# A minibinder against a LigA subunit domain protein

The target was an extradiol ring-cleavage dioxygenase LigAB LigA subunit domain-containing protein from a Chloroflexota bacterium.

Target sequence: MSYQALEMLVGEAIIDREFRTRLLNGQRPYILQQYDLTPEERRMLLSIQANSLEEFAGRIYQWLQTQAHPGGATPWLAA

Starting binder: MSAEEKIEEIVKKYLPPDDKEEYEKTKEFFEKIVEAAKEDPELFNAFMLISKGPKPSDGSWVELREVLLAEINQ

Predicted structure:
């Protein structure tokens, strides 16, 4: 599980404006090479279109919810 | 208790102190996150989103979230 890598990634983007800028522009692939990500996580992160760190983190959060319920439904919200 | 002292307790609980460099690096990292997130709403929201997701890898990020909330609600 690479959830801690995602926390570390966003945490670094919170404290480092230059890192945050690169994460949100075309340098993202190079930034992500520094992290121990699964191929699925890497593909998800590279697919994100976001203009702010808040939007970026929101897309990660949405993806994480789908990973907790691989069938595409939230287990706590089956109805 | 100050935010710095609360953060030190978190790092002690979740990172054994036998690697002093990693301990200090993590403590500084958490302190910087709290300071940045309390001053910028977009950074605050980003932190809240990543720290509140389904079952984090350990409890340190959950506890850090509580420190940030206490700082804002002072």
């Amino acid at each position: 599980m690479s959830y801690q890598a995602l926390e570390m990634l966003v945490g670094e983007a919170i404290i480092d404006r230059e890192f945050r800028t690169r994460l949100l522009n075309g340098q993202r692939p190079y930034i992500l090479q520094q992290y121990d990500l699964t191929p699925e996580e890497r593909r998800m992160l590279l697919s994100i279109q976001a203009n702010s760190l808040e939007e970026f983190a929101g897309r990660i959060y949405q993806w994480l919810q789908t990973q907790a319920h691989p069938g595409g439904a939230t287990p706590w919200l089956a109805a | 208790m100050s935010a710095e002292e609360k953060i030190e307790e978190i790092v002690k609980k979740y990172l054994p102190p036998d690697d002093k460099e990693e301990y200090e690096k993590t403590k500084e990292f958490f302190e910087k996150i709290v300071e940045a997130a309390k001053e910028d709403p977009e950074l605050f929201n980003a932190f809240m989103l990543i720290s509140k997701g389904p079952k984090p890898s350990d409890g340190s990020w959950v506890e850090l979230r509580e420190v940030l909330l206490a700082e804002i609600n002072q």

All structures and binding effects described here were computed, and none is an experimental result.

## The binder's third helix

The first mutant changed binder A to R at position 46, I to L at 50 and K to E at 52. A46 had touched target L53, I50 had lain against target L6, E7, V10 and I60, and K52 had grazed target Y61. When evaluated, it was predicted to bind far more weakly than the starting design. The model could not place it reliably, so no contacts explained the loss. Only mutants that improved were carried forward.

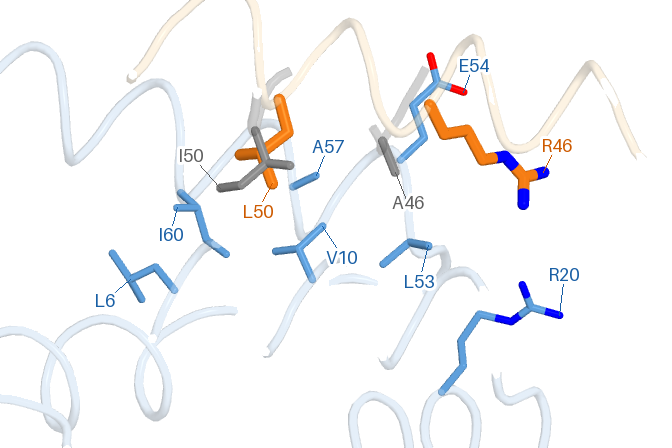
I to L at 50 and A to R at 46 near target L6, V10, L53 and E54, with old side chains gray, new ones orange and target residues blue. Here and below, any dashes link polar atoms that lie close in one sampled model; a bond that most other predictions lack is treated as absent in the text.

Next came L to V at position 43, where leucine met target I14 and R20, and N to Y at 45, where asparagine hydrogen-bonded to target E54. The pair seemed to hurt predicted binding. Valine reached only I14, and tyrosine touched E54 without the hydrogen bond. Either loss could have mattered.

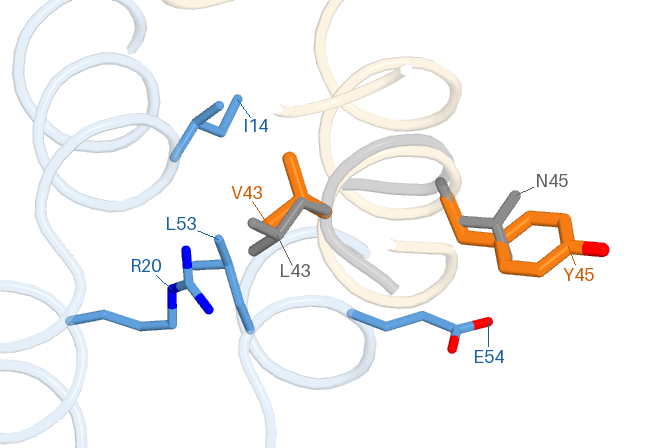
L to V at 43 and N to Y at 45, with target I14, R20 and E54.

## The loop and its flanking helices

The third mutant made three swaps: I to Y at position 33, beside target G11 and I15; P to I at 54, against target L64, Q65 and A68; and D to H at 58, which had no steady partner. Following these, the binder was expected to hold far less tightly. The new isoleucine faced target Y3, L6, E7 and L64, while binder F29 lost target M8 and E12. Removing the rigid proline may have reshaped the loop, or the bulky tyrosine may have displaced helix 2.

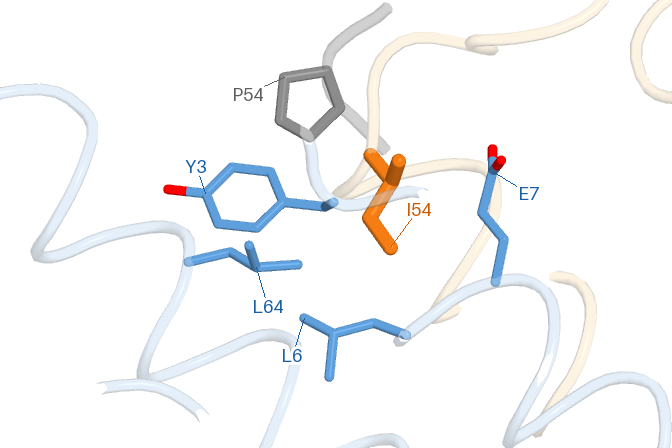
P to I at 54, with the old binder overlaid on the new pose beside target Y3, L6, E7 and L64.

The fourth combined G to R at position 53, a loop site skimming target Y3 and Y61, with W to Y at 61, where helix 4 met target E7. For this binder, the swaps helped predicted binding, and it became the best design so far. Arginine reached target L64, and tyrosine hydrogen-bonded to the backbone of E7. Either addition might have outweighed the unfavorable approach of binder D58 to the similarly charged E7.

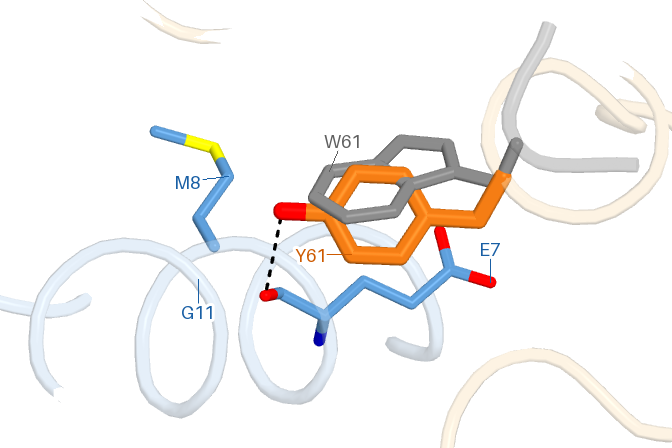
W to Y at 61, with target E7, M8 and G11.

Onto this went I to V at position 10, away from the interface; L to Y at 49, against target A57 and Y61; and K to G at 55, against target Y3. The mutant probably bound better, by the prediction, and all three swaps were kept. Binder Y49 covered target G58 as well, while G55 only brushed the target. A flat ring plausibly suited the surface left open by small alanine and glycine residues, although that swap was not tested alone.

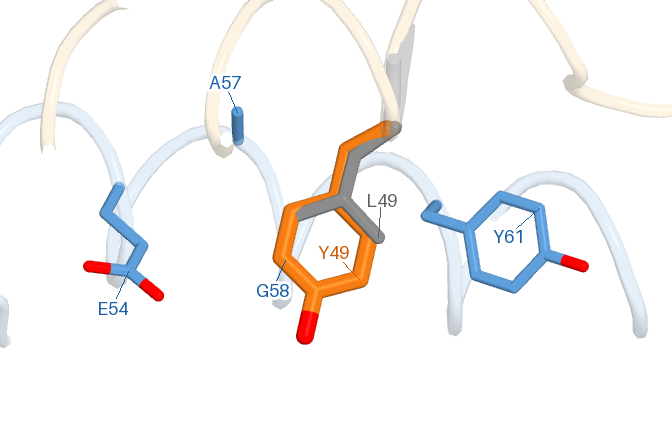
L to Y at 49, with target A57, G58 and Y61.

The sixth mutant changed I to V at position 50, which contacted target L6, E7 and V10, and D to F at 58, near target E7. Per the model, binding moved downward from the best design so far. The pose shifted, valine retained only V10, and phenylalanine took over L6 and E7 while also touching V10 and L64. Removing the charge repulsion apparently did not repay this rearrangement.

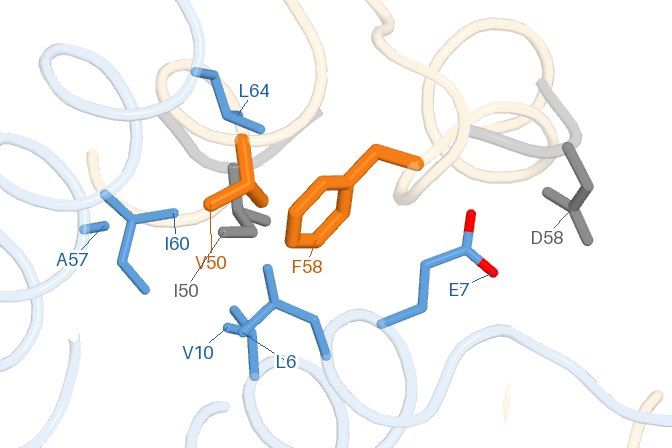
D to F at 58 and I to V at 50, with the old binder overlaid on the new pose beside target L6, E7, V10 and L64.

The seventh changed Y to I at position 49, R to A at 53 and Y to H at 61. Binder Y49 had covered target A57, G58 and Y61; R53 by now contacted target Y3 and L64 and formed a salt bridge with E7; binder Y61 bonded to the E7 backbone. On evaluation, predicted binding was far weaker. Histidine still hydrogen-bonded to E7, but the salt bridge and G58 contact vanished, which likely contributed.

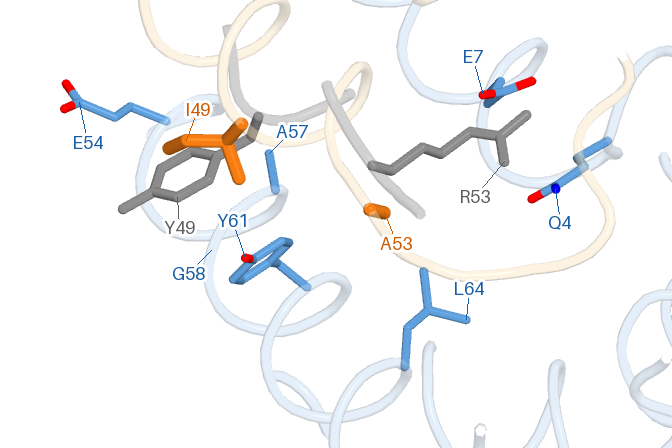
Y to I at 49 and R to A at 53, with target E7, A57, G58, Y61 and L64.

Next were E to Q at position 42, on the fringe of target S52 and E54; F to Y at 47, against target I14; and I to M at 50, against target L6, E7 and V10. These changes seemed to hurt greatly in the model. The first two preserved their contacts, whereas methionine traded L6 and E7 for I60. With the leucine and valine results, this suggested a preference for isoleucine's shape.

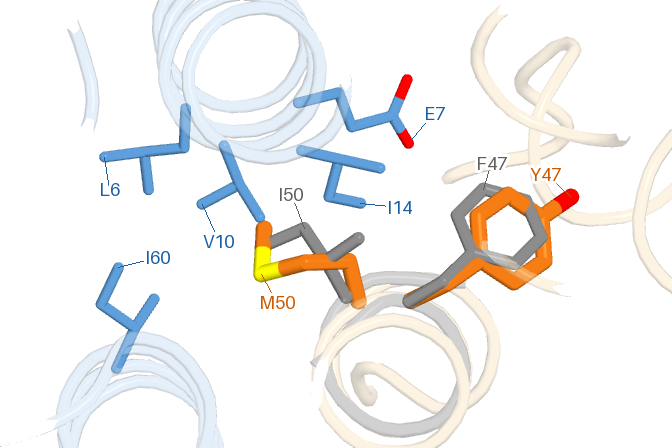
I to M at 50 and F to Y at 47, with target L6, E7, V10, I14 and I60.

The ninth mutant carried A to L at position 46, beside target L53; K to E at 52, glancing off target Y61; and P to A at 54, against target Y61 and Q65. Afterward, the binder was predicted to hold much less tightly. The pose moved: leucine met target E54 and A57, alanine went to target Y3, and binder N45 lost E54. Crowding at 46 or a looser loop could have been responsible.

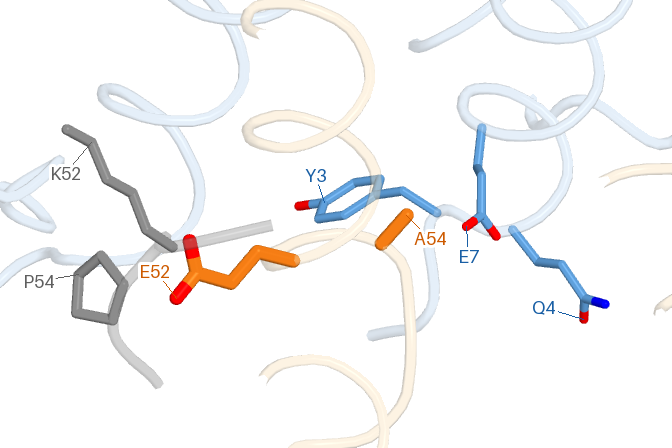
P to A at 54 and K to E at 52, with the old binder overlaid on the new pose beside target Y3, Q4 and E7.

## Contacts along helices 2 and 3 and the loop

The tenth changed F to W at position 29, over target G11, E12 and I15; K to R at 32, against target I15; and A to R at 46, against target L53. For this binder, the swaps severely hindered predicted binding. No dependable pose emerged. Both mutants with arginine at 46 had behaved this way, hinting that it did not fit.

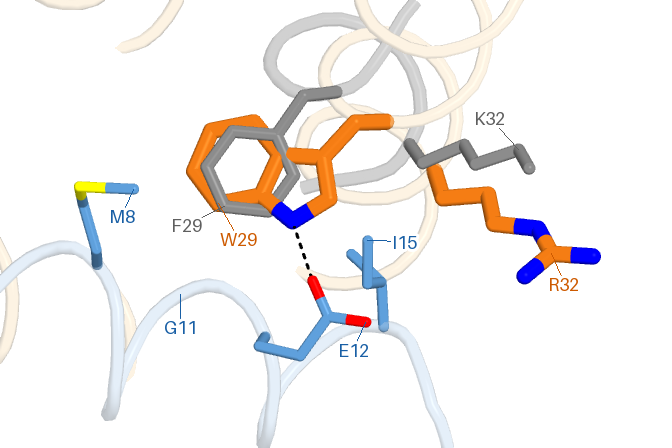
F to W at 29 and K to R at 32, with target G11, E12 and I15.

Then came Y to E at position 49, over target A57, G58 and Y61; R to G at 53, the salt-bridge partner of target E7; and D to A at 58, also near E7. This mutant was predicted to bind far worse. Glutamate lost target Y61 and approached the negative target E54, while glycine could form no salt bridge. These costs presumably exceeded any relief from neutralizing position 58.

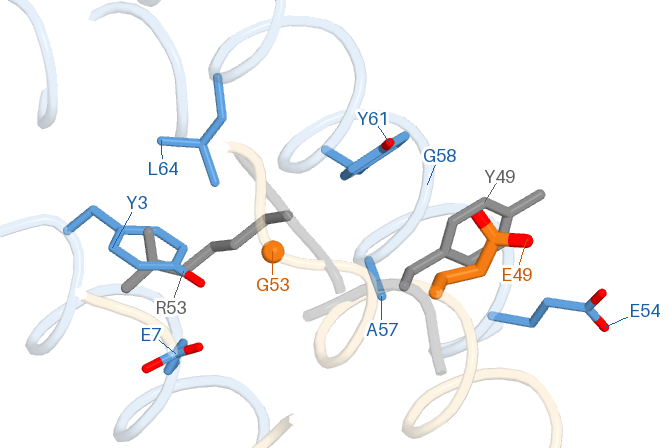
Y to E at 49 and R to G at 53, with target E7, E54, A57, G58 and Y61.

The twelfth paired A to V at position 46, beside target L53, with Y to Q at 49, over target A57, G58 and Y61. Per the model, binding fell sharply. Valine added target I14 and E54, and glutamine hydrogen-bonded to the G58 backbone but gave up the ring's broad contact. A hydrogen bond seemed a poor substitute, though valine may also have crowded the interface.

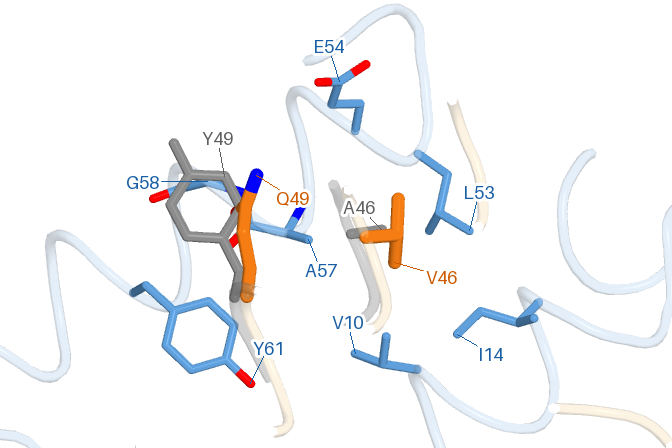
A to V at 46 and Y to Q at 49, with target I14, L53, A57, G58 and Y61.

The thirteenth changed K to E at position 32, against target I15; Y to G at 49, over target A57, G58 and Y61; and D to E at 58, near target E7. When evaluated, it was predicted to bind far more weakly. Its placement was too uncertain to interpret, though glycine would both remove the ring and tend to destabilize the helix.

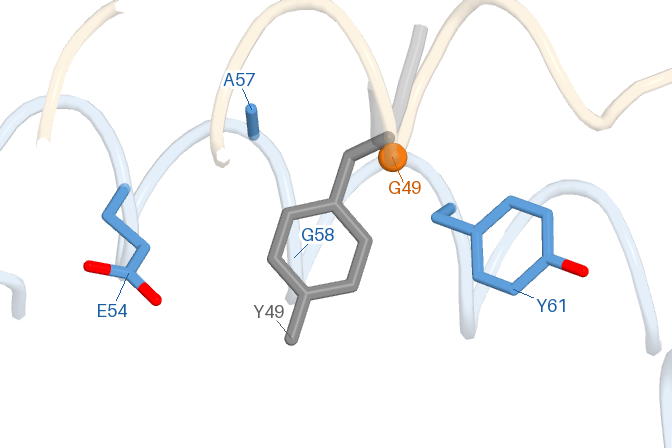
Y to G at 49, with target A57, G58 and Y61.

The fourteenth carried K to R at position 32, against target I15; L to Q at 43, against target I14 and R20; and R to A at 65, which had no lasting target contact. The changes seemed to help predicted binding, giving a new best design so far. Arginine added a hydrogen bond to the I15 backbone, a plausible source of the gain. Glutamine kept both partners, unlike the shorter valine tried earlier.

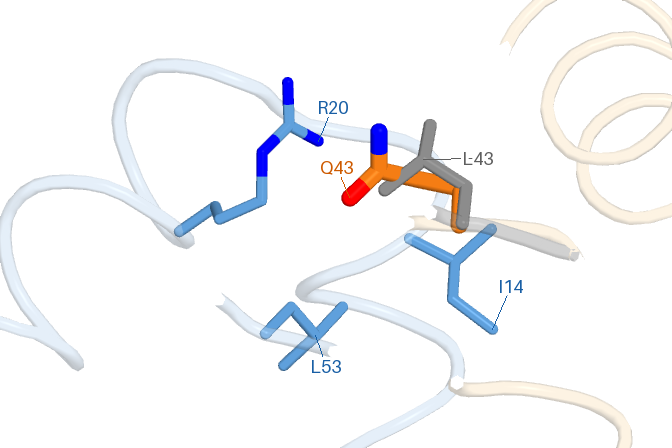
L to Q at 43, with target I14, R20 and L53.

Next were A to K at position 46, beside target L53; R to H at 53, against target Y3, E7 and L64; and P to I at 56, against target Y3. Following these, the binder was expected to hold far less tightly. The pose shifted, isoleucine moved to target V10 and A57, and histidine made no steady contact. Lysine paired with target E54 but neared the positive target R20. The new salt bridge apparently could not offset the disruption.

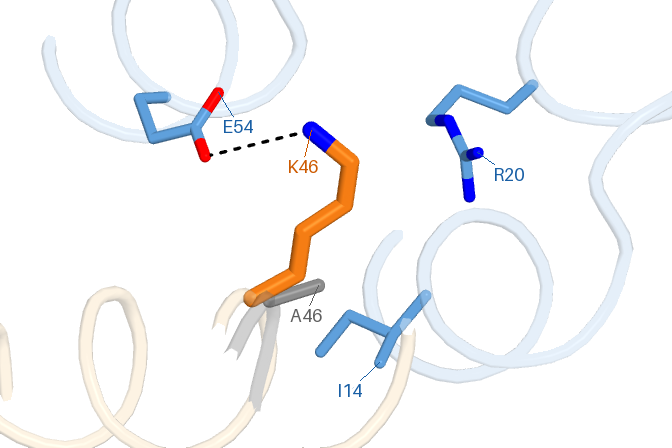
A to K at 46, with the old binder overlaid on the new pose beside target I14, R20 and E54.

The sixteenth changed R to K at position 32, which bonded to the backbone of target I15, and R to S at 53, which met target Y3, E7 and L64. For this binder, the swaps hindered predicted binding. Lysine touched I15 without the hydrogen bond, and serine retained only L64. Either arginine's lost polar contact could have explained the decline.

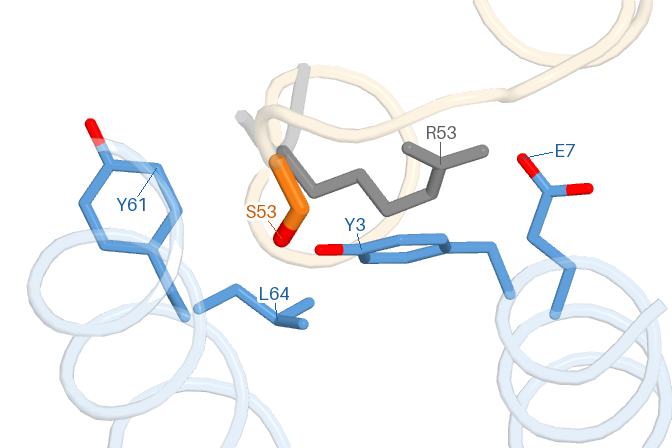
R to S at 53, with target Y3, E7, Y61 and L64.

## The whole interface

The best design was the fourteenth mutant, which included the swaps of the fourth and fifth. It was predicted to bind far better than the starting design, with a confidently modelled interface.

Final binder: MSAEEKIEEVVKKYLPPDDKEEYEKTKEFFERIVEAAKEDPEQFNAFMYISKRPGPSDGSYVELAEVLLAEINQ

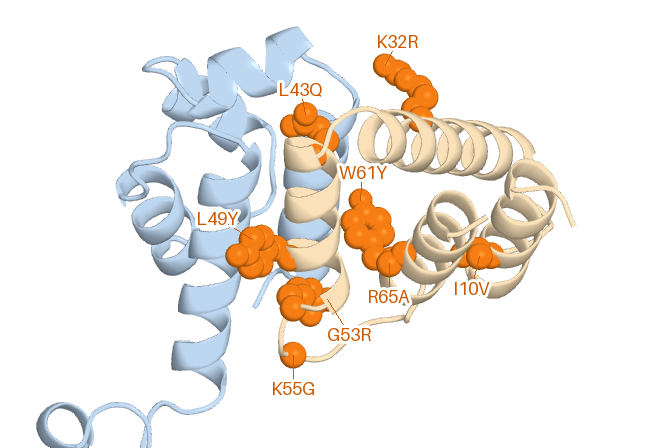
The final complex, with the target pale blue, the binder pale orange and side chains that differ from the start as orange spheres.

Because swaps always came in groups, single-position preferences remained inferences. The predictions favored a nonpolar core, with binder F29, I33, A36 and F47 along the target's G11 to I15 stretch and binder I50 against target L6, E7 and V10. They favored a small alanine at 46 beside target L53, and tyrosine at 49 across target A57, G58 and Y61.

Around this core, they favored polar partners: arginine at 53 for the charge of target E7, tyrosine at 61 for its backbone, arginine at 32 for the target I15 backbone, and asparagine at 45 for target E54. Position 43 appeared to need enough length to reach target I14 and R20.

The predictions argued against enlarging position 46, removing the ring at 49, and replacing binder I50, R53 or the loop prolines at 54 and 56. Binder D58 remained close to target E7 despite their shared charge, but no mutant that replaced it improved predicted binding.